Scientist: Two sequences to start with. The target is a Sua5 family C-terminal domain-containing protein from Paenibacillaceae, and this may be only one domain of it: AAGSEAGAAGPKAGMPDGEASCGSAGAPGEAPRSPGMKYTHYAPSGRLEVVLGAEREAAETIRGLLAAAKARGEKTGVLAFDEHLSLYEGCADVVLPLGSLHDLRQAASRLYAALRRFDEEGATYMLAEGCEESGIGAAVMNRLGKAAGGRIRRV
The binder is a minibinder of 74 residues, and its starting sequence is: GVPLDELEGYVAYFLAVGYAMNQSIKSPKKMKKKLLKQFKKKIKKDKRFNKKDRKKLLELFDEMWEEDIEPLFN

Predicted starting complex, target first:
Amino acid sequence: AAGSEAGAAGPKAGMPDGEASCGSAGAPGEAPRSPGMKYTHYAPSGRLEVVLGAEREAAETIRGLLAAAKARGEKTGVLAFDEHLSLYEGCADVVLPLGSLHDLRQAASRLYAALRRFDEEGATYMLAEGCEESGIGAAVMNRLGKAAGGRIRRV
Amino acid sequence: GVPLDELEGYVAYFLAVGYAMNQSIKSPKKMKKKLLKQFKKKIKKDKRFNKKDRKKLLELFDEMWEEDIEPLFN
Repeated sequence: AAGSEAGAAGPKAGMPDGEASCGSAGAPGEAPRSPGMKYTHYAPSGRLEVVLGAEREAAETIRGLLAAAKARGEKTGVLAFDEHLSLYEGCADVVLPLGSLHDLRQAASRLYAALRRFDEEGATYMLAEGCEESGIGAAVMNRLGKAAGGRIRRV
Repeated sequence: GVPLDELEGYVAYFLAVGYAMNQSIKSPKKMKKKLLKQFKKKIKKDKRFNKKDRKKLLELFDEMWEEDIEPLFN
């Protein structure tokens, strides 16, 4: 765990950055992929990153990251709201729907299967669209963040 | 029985909605107790689930509560 003080402007020093959290086995920012841990149900083996931002900026970022990953030879995936799926057509090897961005109940119900599907398809690099962090979205974002090992890109 | 991914989706849906609709309950223990009671009634009535499915649903409820919902309380 080197690099804990790399941030030059660390305004949110109160974020748990240590492994001292005792409330749950999975502290924030932790990505324990050990054999036999329950995270194997809820986190893909490949690298997942969540992209949060305005629709246009998030889509441009996702498309760019997918293209770069494909150029590196990765098998790519994207997990996106229904209204945005056409933006990623042809951009990833595996494209999975979260449901409508106007009904986050669908995202909540689909998320576990989608994460499993990335493993089943052998995807090595994946991106997911994020959502608002209130109400149902709080639960969705918490699960996505854990699956991504805390890799949330805000654009 | 019902495939695992459908059982997972069912529980995830229930918990996310339950959390969102019960924000006035600030105690995770109280909210879990309320939601578990409602969940048990719901799965007992749902004819899609056999006994093995219901056992798995209760296991998933506990796992997903701990992983997905409880951390949302400060």
Where on the target does it sit?

Colleague: On a surface built from target helices and one loop. The helices supply R105, A108, S109, L111, Y112, A113, R116, I136, A138, A139, V140, N142, R143 and K146; the loop stretch runs from S34 to H41, and G135 sits in another loop. So there are greasy patches with basic residues around them. The binder meets it with helices 1 and 3. From helix 1, D5, E8, A12, Y13, V17 and A20 make contact; from helix 3, M64, E67, D68 and L72 do. Bear in mind that the structures and the binding effects we discuss are all computed predictions; none of it is measured.

Scientist: Then take the starting design as the template. Please excuse the basic question, but what does L60I, in helix 3, do to affinity for the target?

Colleague: It is predicted to reduce it, so the template stays as it is. L60 only grazes the target's Y42, and I60 has no steady contact at all. The modelled pose also shifts, which brings the binder's E63 against M37 of the target. Leucine and isoleucine are equally greasy, so the difference is probably one of shape, though such a faint contact doesn't really explain the loss.

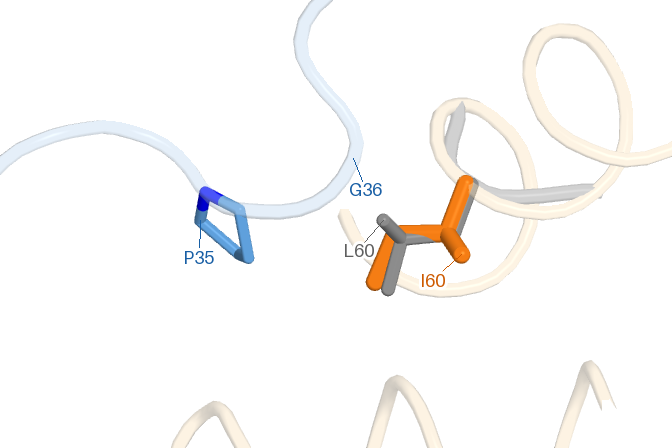
Close-up of L60I, with the old side chain in gray, the new one in orange and target residues P35 and G36 in blue; the old binder is laid onto the new pose. These views use one predicted model apiece and draw its polar contacts as dashes; some don't hold up in repeat predictions, and the text doesn't count them.

Scientist: Near the end of helix 3 there is L72. If the binder carried L72R, would its binding to the target get stronger?

Colleague: No, it is predicted to weaken, and by a lot. The template keeps its leucine, which lies against A138, A139 and N142 of the target. With R72 the model no longer settles on a pose it can trust, so there are no new contacts to read. A likely reason is that a charged side chain is a poor match for a patch made largely of alanine.

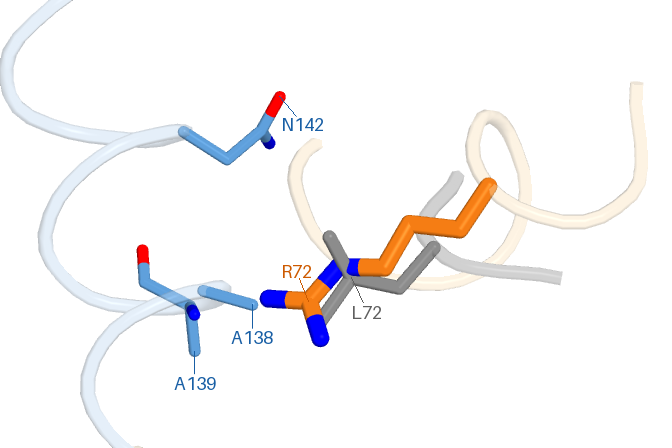
Close-up of L72R beside target residues A138, A139 and N142.

Scientist: Over to helix 1, then. How does A20H look for binding?

Colleague: Poor; predicted binding deteriorates badly, and A20 stays in the template. The contacts hardly show why. A20 touches G135 and I136 on the target, and H20 still touches both, while the binder's E67 gains a contact with T40. My inference is size: histidine is much bulkier than alanine, and there may be little room for it here.

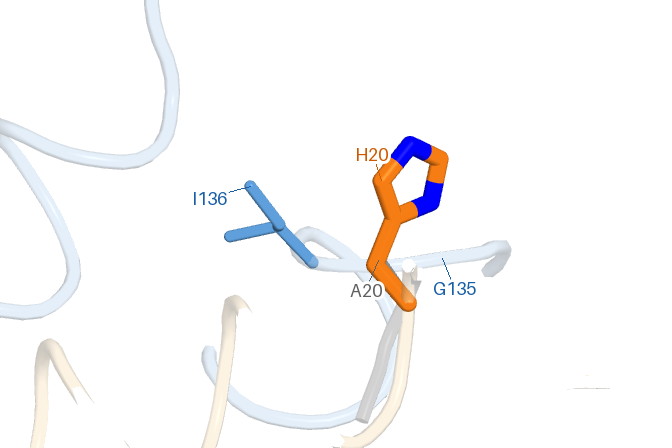
Close-up of A20H beside target residues G135 and I136.

Scientist: Back at position 72, does L72K make this mutant a weaker binder of the target?

Colleague: Yes, much weaker by prediction, so the template is unchanged. The leucine's contacts with A138, A139 and N142 are again replaced by a model without a trustworthy pose. Lysine is slimmer than arginine but also positively charged, which suggests that charge is the problem at this greasy spot.

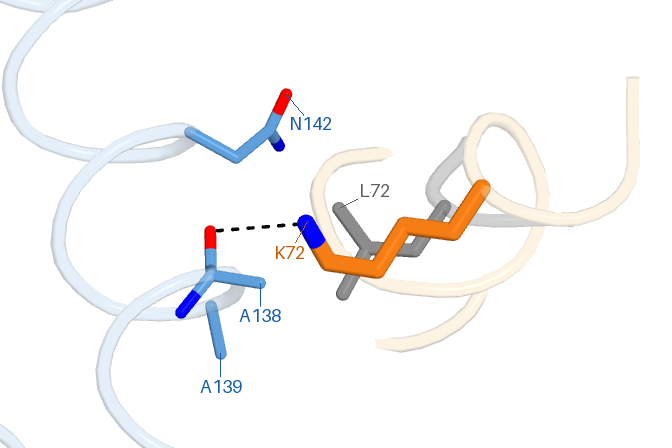
Close-up of L72K beside target residues A138, A139 and N142.

Scientist: What about D68Q, one helical turn before L72? What does it do to affinity?

Colleague: The model expects it to reduce affinity, and D68 stays. In the template, D68 forms a hydrogen bond with the target's Y112 and a salt bridge with R143. Q68 instead uses its side chain to hydrogen-bond the backbone of R143, and rests against that residue. Elsewhere, K56 and L60 of the binder pick up contacts with Y39. Glutamine is neutral, so it cannot replace the salt bridge, and the added contacts don't seem to make up for that.

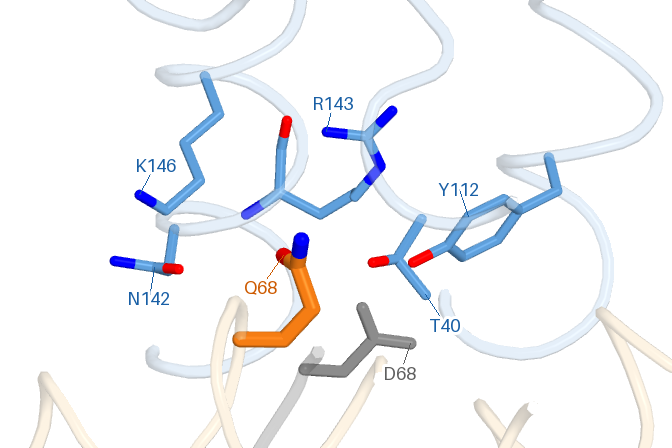
Close-up of D68Q beside target residues T40, Y112, N142, R143 and K146.

Scientist: Now the tyrosine in the middle of helix 1. If the binder carried Y13I, would its binding get stronger?

Colleague: No, binding is predicted to stay about the same, and the template keeps Y13. That tyrosine hydrogen-bonds the target's R105 and lies against R105 and S109. I13 keeps only the packing on R105. Meanwhile V17 reaches I136, and E67 forms a salt bridge with R143 and packs on K146. Those gains may offset the lost hydrogen bond.

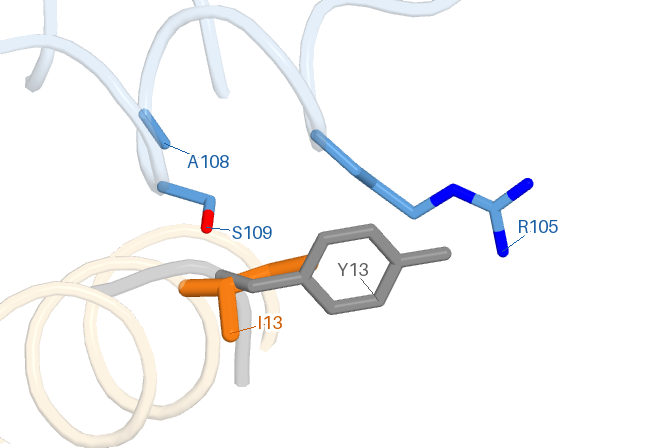
Close-up of Y13I beside target residues R105, A108 and S109.

Scientist: E8D is about as small a change as one can make, with the same charge on a side chain one carbon shorter. How does it look for binding?

Colleague: Poor; the predicted loss is large, and E8 stays. In the template, E8 packs on the target's Y112 and pairs with R116. D8 keeps the salt bridge with R116 and adds hydrogen bonds to Y39, from both its side chain and its backbone. But the pose shifts: A12 loses Y112, and Y13 loses R105 and S109, while L4, L7 and V11 make new contacts with R116 or Y39. The shorter acid probably can't hold R116 from the original position, so keeping the charge is not enough.

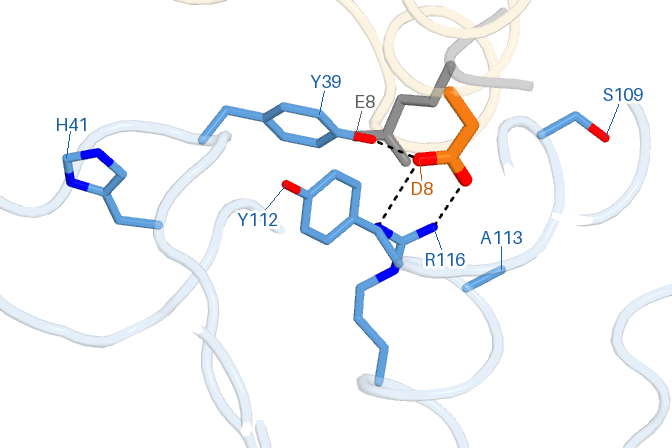
Close-up of E8D beside target residues Y39, H41, S109, Y112, A113 and R116.

Scientist: Position 13 again, this time with an acid. Does Y13E make this binder a weaker binder of the target?

Colleague: No, a stronger one, according to the prediction, so Y13E goes into the template. The tyrosine's hydrogen bond to R105 disappears, but E13 still packs on R105 and S109, and V17 gains I136. A negative side chain beside a target arginine is a plausible source of the gain, although the model lists no salt bridge between them.

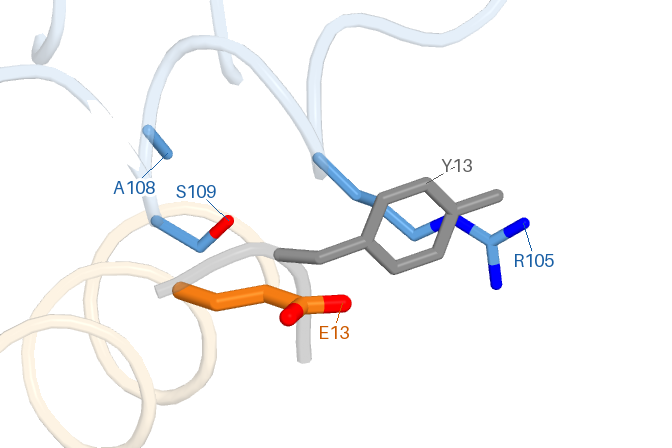
Close-up of Y13E beside target residues R105, A108 and S109.

Scientist: So the template now carries E13. Helix 2 hasn't come up yet. What does Q38K do to affinity?

Colleague: It is predicted to leave it alone, and Q38 stays. Neither the glutamine nor the lysine has a steady contact with the target. The added positive charge appears to sit too far from the interface to matter.

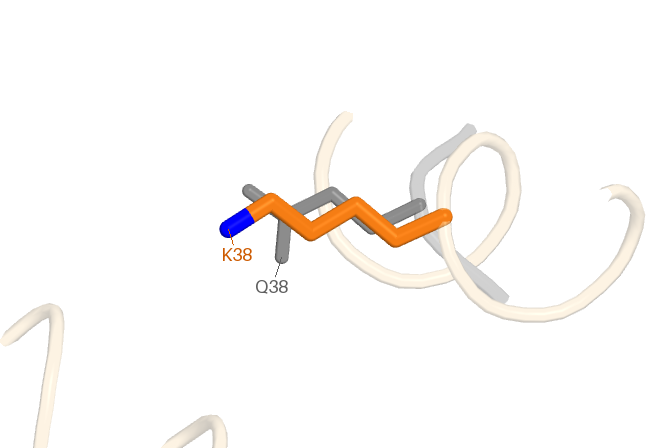
Close-up of Q38K, where no target residue is close enough to be drawn.

Scientist: And the glycine in helix 1? If the binder carried G9Q, would its binding to the target get stronger?

Colleague: No, it is expected to weaken severely, so G9 stays. The glycine only brushes S109 of the target. Q9 packs on S109 properly, yet D5 loses its contact with A113 and E63 loses T40. Glycine has no side chain, so the likeliest reading is that glutamine takes up space the close approach of helix 1 needs.

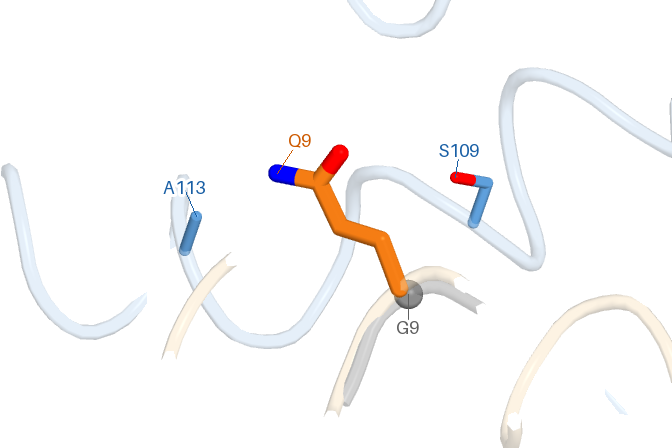
Close-up of G9Q beside target residues S109 and A113.

Scientist: Closer to the start of helix 1, how does L4Q look for binding?

Colleague: Unremarkable, with predicted binding unchanged; the template keeps L4. Neither side chain has a steady contact with the target, so swapping a greasy one for a polar one probably has little to act on.

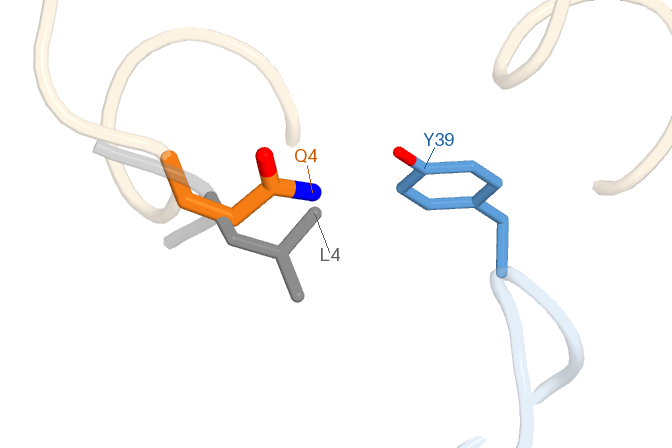
Close-up of L4Q beside target residue Y39.

Scientist: If an acid suits position 13, perhaps the shorter one does too. Does E13D make the template a weaker binder?

Colleague: Yes, far weaker by prediction, and E13 is kept. E13 packs on the target's R105 and S109, whereas the D13 mutant gives no pose the model can stand behind, so its contacts can't be compared. Aspartate has the same charge but a shorter reach, so length may matter here as well as charge. That is only a guess, and the size of the drop remains unexplained.

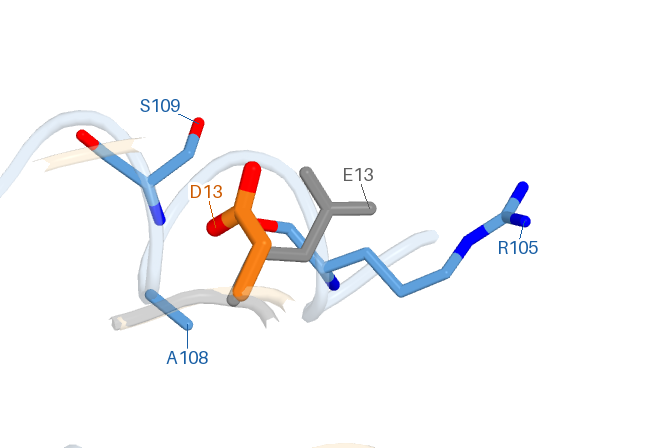
Close-up of E13D beside target residues R105, A108 and S109, with the variant laid onto the earlier design's pose.

Scientist: Q23 is in the loop after helix 1. What does Q23E do to affinity for the target?

Colleague: By prediction, nothing noticeable, so Q23 stays. The glutamine has no steady contact with the target. The E23 side chain hydrogen-bonds the backbone of G135, but the pose shifts and E63 loses T40. One polar contact gained and another contact lost may simply cancel out.

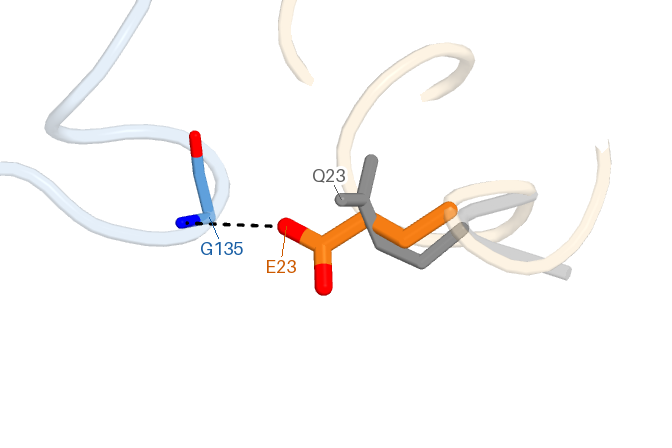
Close-up of Q23E beside target residue G135, with the old binder laid onto the new pose.

Scientist: Back to position 8, with something large and aromatic. If the binder carried E8W, would its binding get stronger?

Colleague: No, it is predicted to weaken instead, and E8 remains. In the current template E8 forms a salt bridge with the target's R116. W8 packs on Y42 and Y112, but the salt bridge goes, and so does E63's contact with T40. Aromatic packing apparently doesn't make up for losing the charge pair with R116.

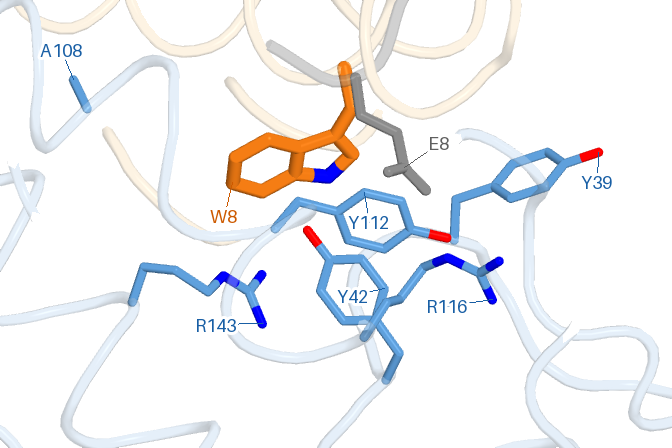
Close-up of E8W beside target residues Y39, Y42, A108, Y112, R116 and R143.

Scientist: Helix 3 has an acid of its own at position 67. How does E67I look for binding?

Colleague: Unremarkable, with binding predicted to hold steady; the template keeps E67. E67 packs on T40 and has a salt bridge with the target's K146, plus a hydrogen bond to K146 from its own backbone. I67 gives up the salt bridge but packs on T40, H41 and K146, and its backbone hydrogen-bonds both N142 and K146. Greasy packing seems to stand in for the lost charge pair.

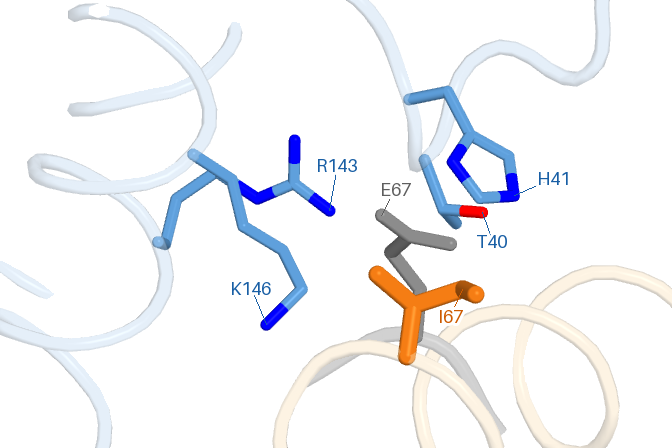
Close-up of E67I beside target residues T40, H41, R143 and K146.

Scientist: Next to E13 is a small residue, A12. Does A12F make this binder a weaker binder of the target?

Colleague: No, a stronger one is predicted, and A12F joins Y13E in the template. A12 barely meets A108 of the target. F12 packs on A108, Y112, A139, V140 and R143. The pose shifts, E13 also gains A108, and E63 loses T40. The natural inference is that a large aromatic side chain covers a greasy surface that alanine is too small to reach.

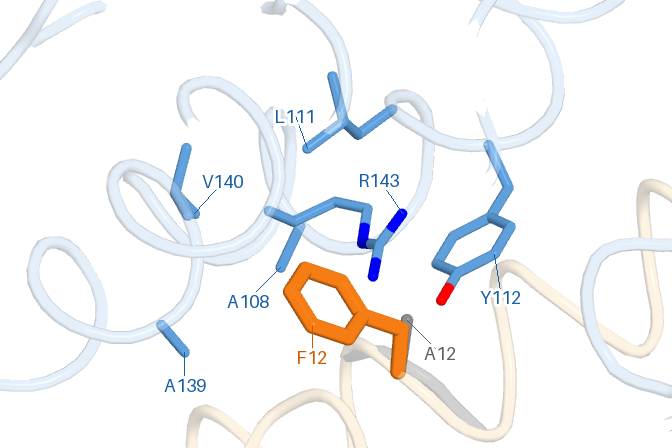
Close-up of A12F beside target residues A108, L111, Y112, A139, V140 and R143, with the old binder laid onto the new pose.

Scientist: Proline in a helix usually sounds alarming. With F12 and E13 in place, what does E66P do to affinity?

Colleague: It is predicted to leave it alone, so E66 stays. Neither E66 nor P66 has a steady contact with the target. The pose shifts, and the backbone of E67 gains a hydrogen bond to N142. Proline often disturbs helices, but position 66 faces away from any steady contact, which may be why the change costs nothing here.

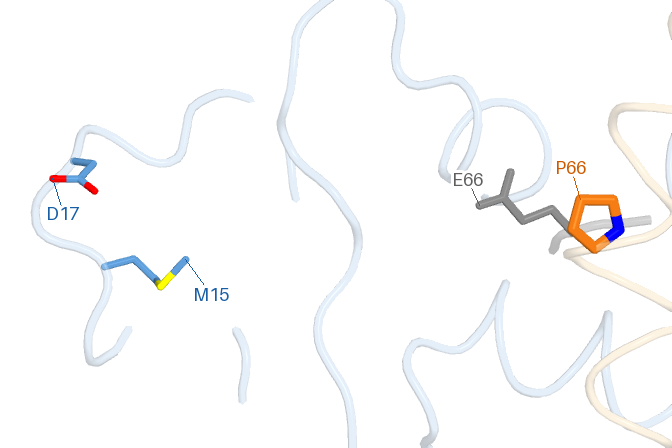
Close-up of E66P beside target residues M15 and D17.

Scientist: Which design is the best overall, then?

Colleague: The template as it now stands, the starting design with A12F+Y13E. It is predicted to bind far better than the start, and its modelled interface is confident. Its sequence is: GVPLDELEGYVFEFLAVGYAMNQSIKSPKKMKKKLLKQFKKKIKKDKRFNKKDRKKLLELFDEMWEEDIEPLFN

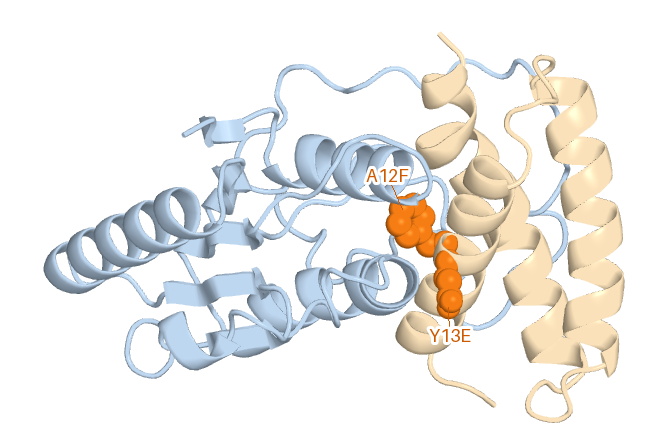
The whole final complex, with the target in pale blue, the binder in pale orange and the side chains that differ from the start as orange spheres.

Scientist: So what does this target want from a binder?

Colleague: The predictions favor greasy side chains in the middle of the contact and acids facing the basic residues around it. At position 12 they favor a large aromatic: phenylalanine covers A108, Y112, A139 and V140, where alanine barely reaches. At position 72 they favor leucine against A138 and A139, and both positively charged replacements are heavily penalized.

For the acids, length counts as well as charge. Glutamate is favored at position 8, facing R116; aspartate and tryptophan both do worse. It is also favored at position 13, beside R105, where tyrosine and isoleucine come out level with each other and aspartate fails badly. At position 68, aspartate with its links to Y112 and R143 is favored over neutral glutamine. Position 67 is more forgiving, since isoleucine does as well as glutamate.

Where the helices come close, the predictions favor staying small: glycine at 9 and alanine at 20, since the one larger residue modelled at each is costly. Leucine at 60 is favored over isoleucine, for reasons the contacts leave open. Positions 4, 23, 38 and 66 tolerate the single change modelled at each, so they offer little to gain in affinity but some freedom for other needs. D5, V17 and M64 also touch the target, but no mutation tests them here.

What to avoid, then, is positive charge on the alanine patch, bulk at 9 or 20, and the assumption that aspartate can stand in for glutamate.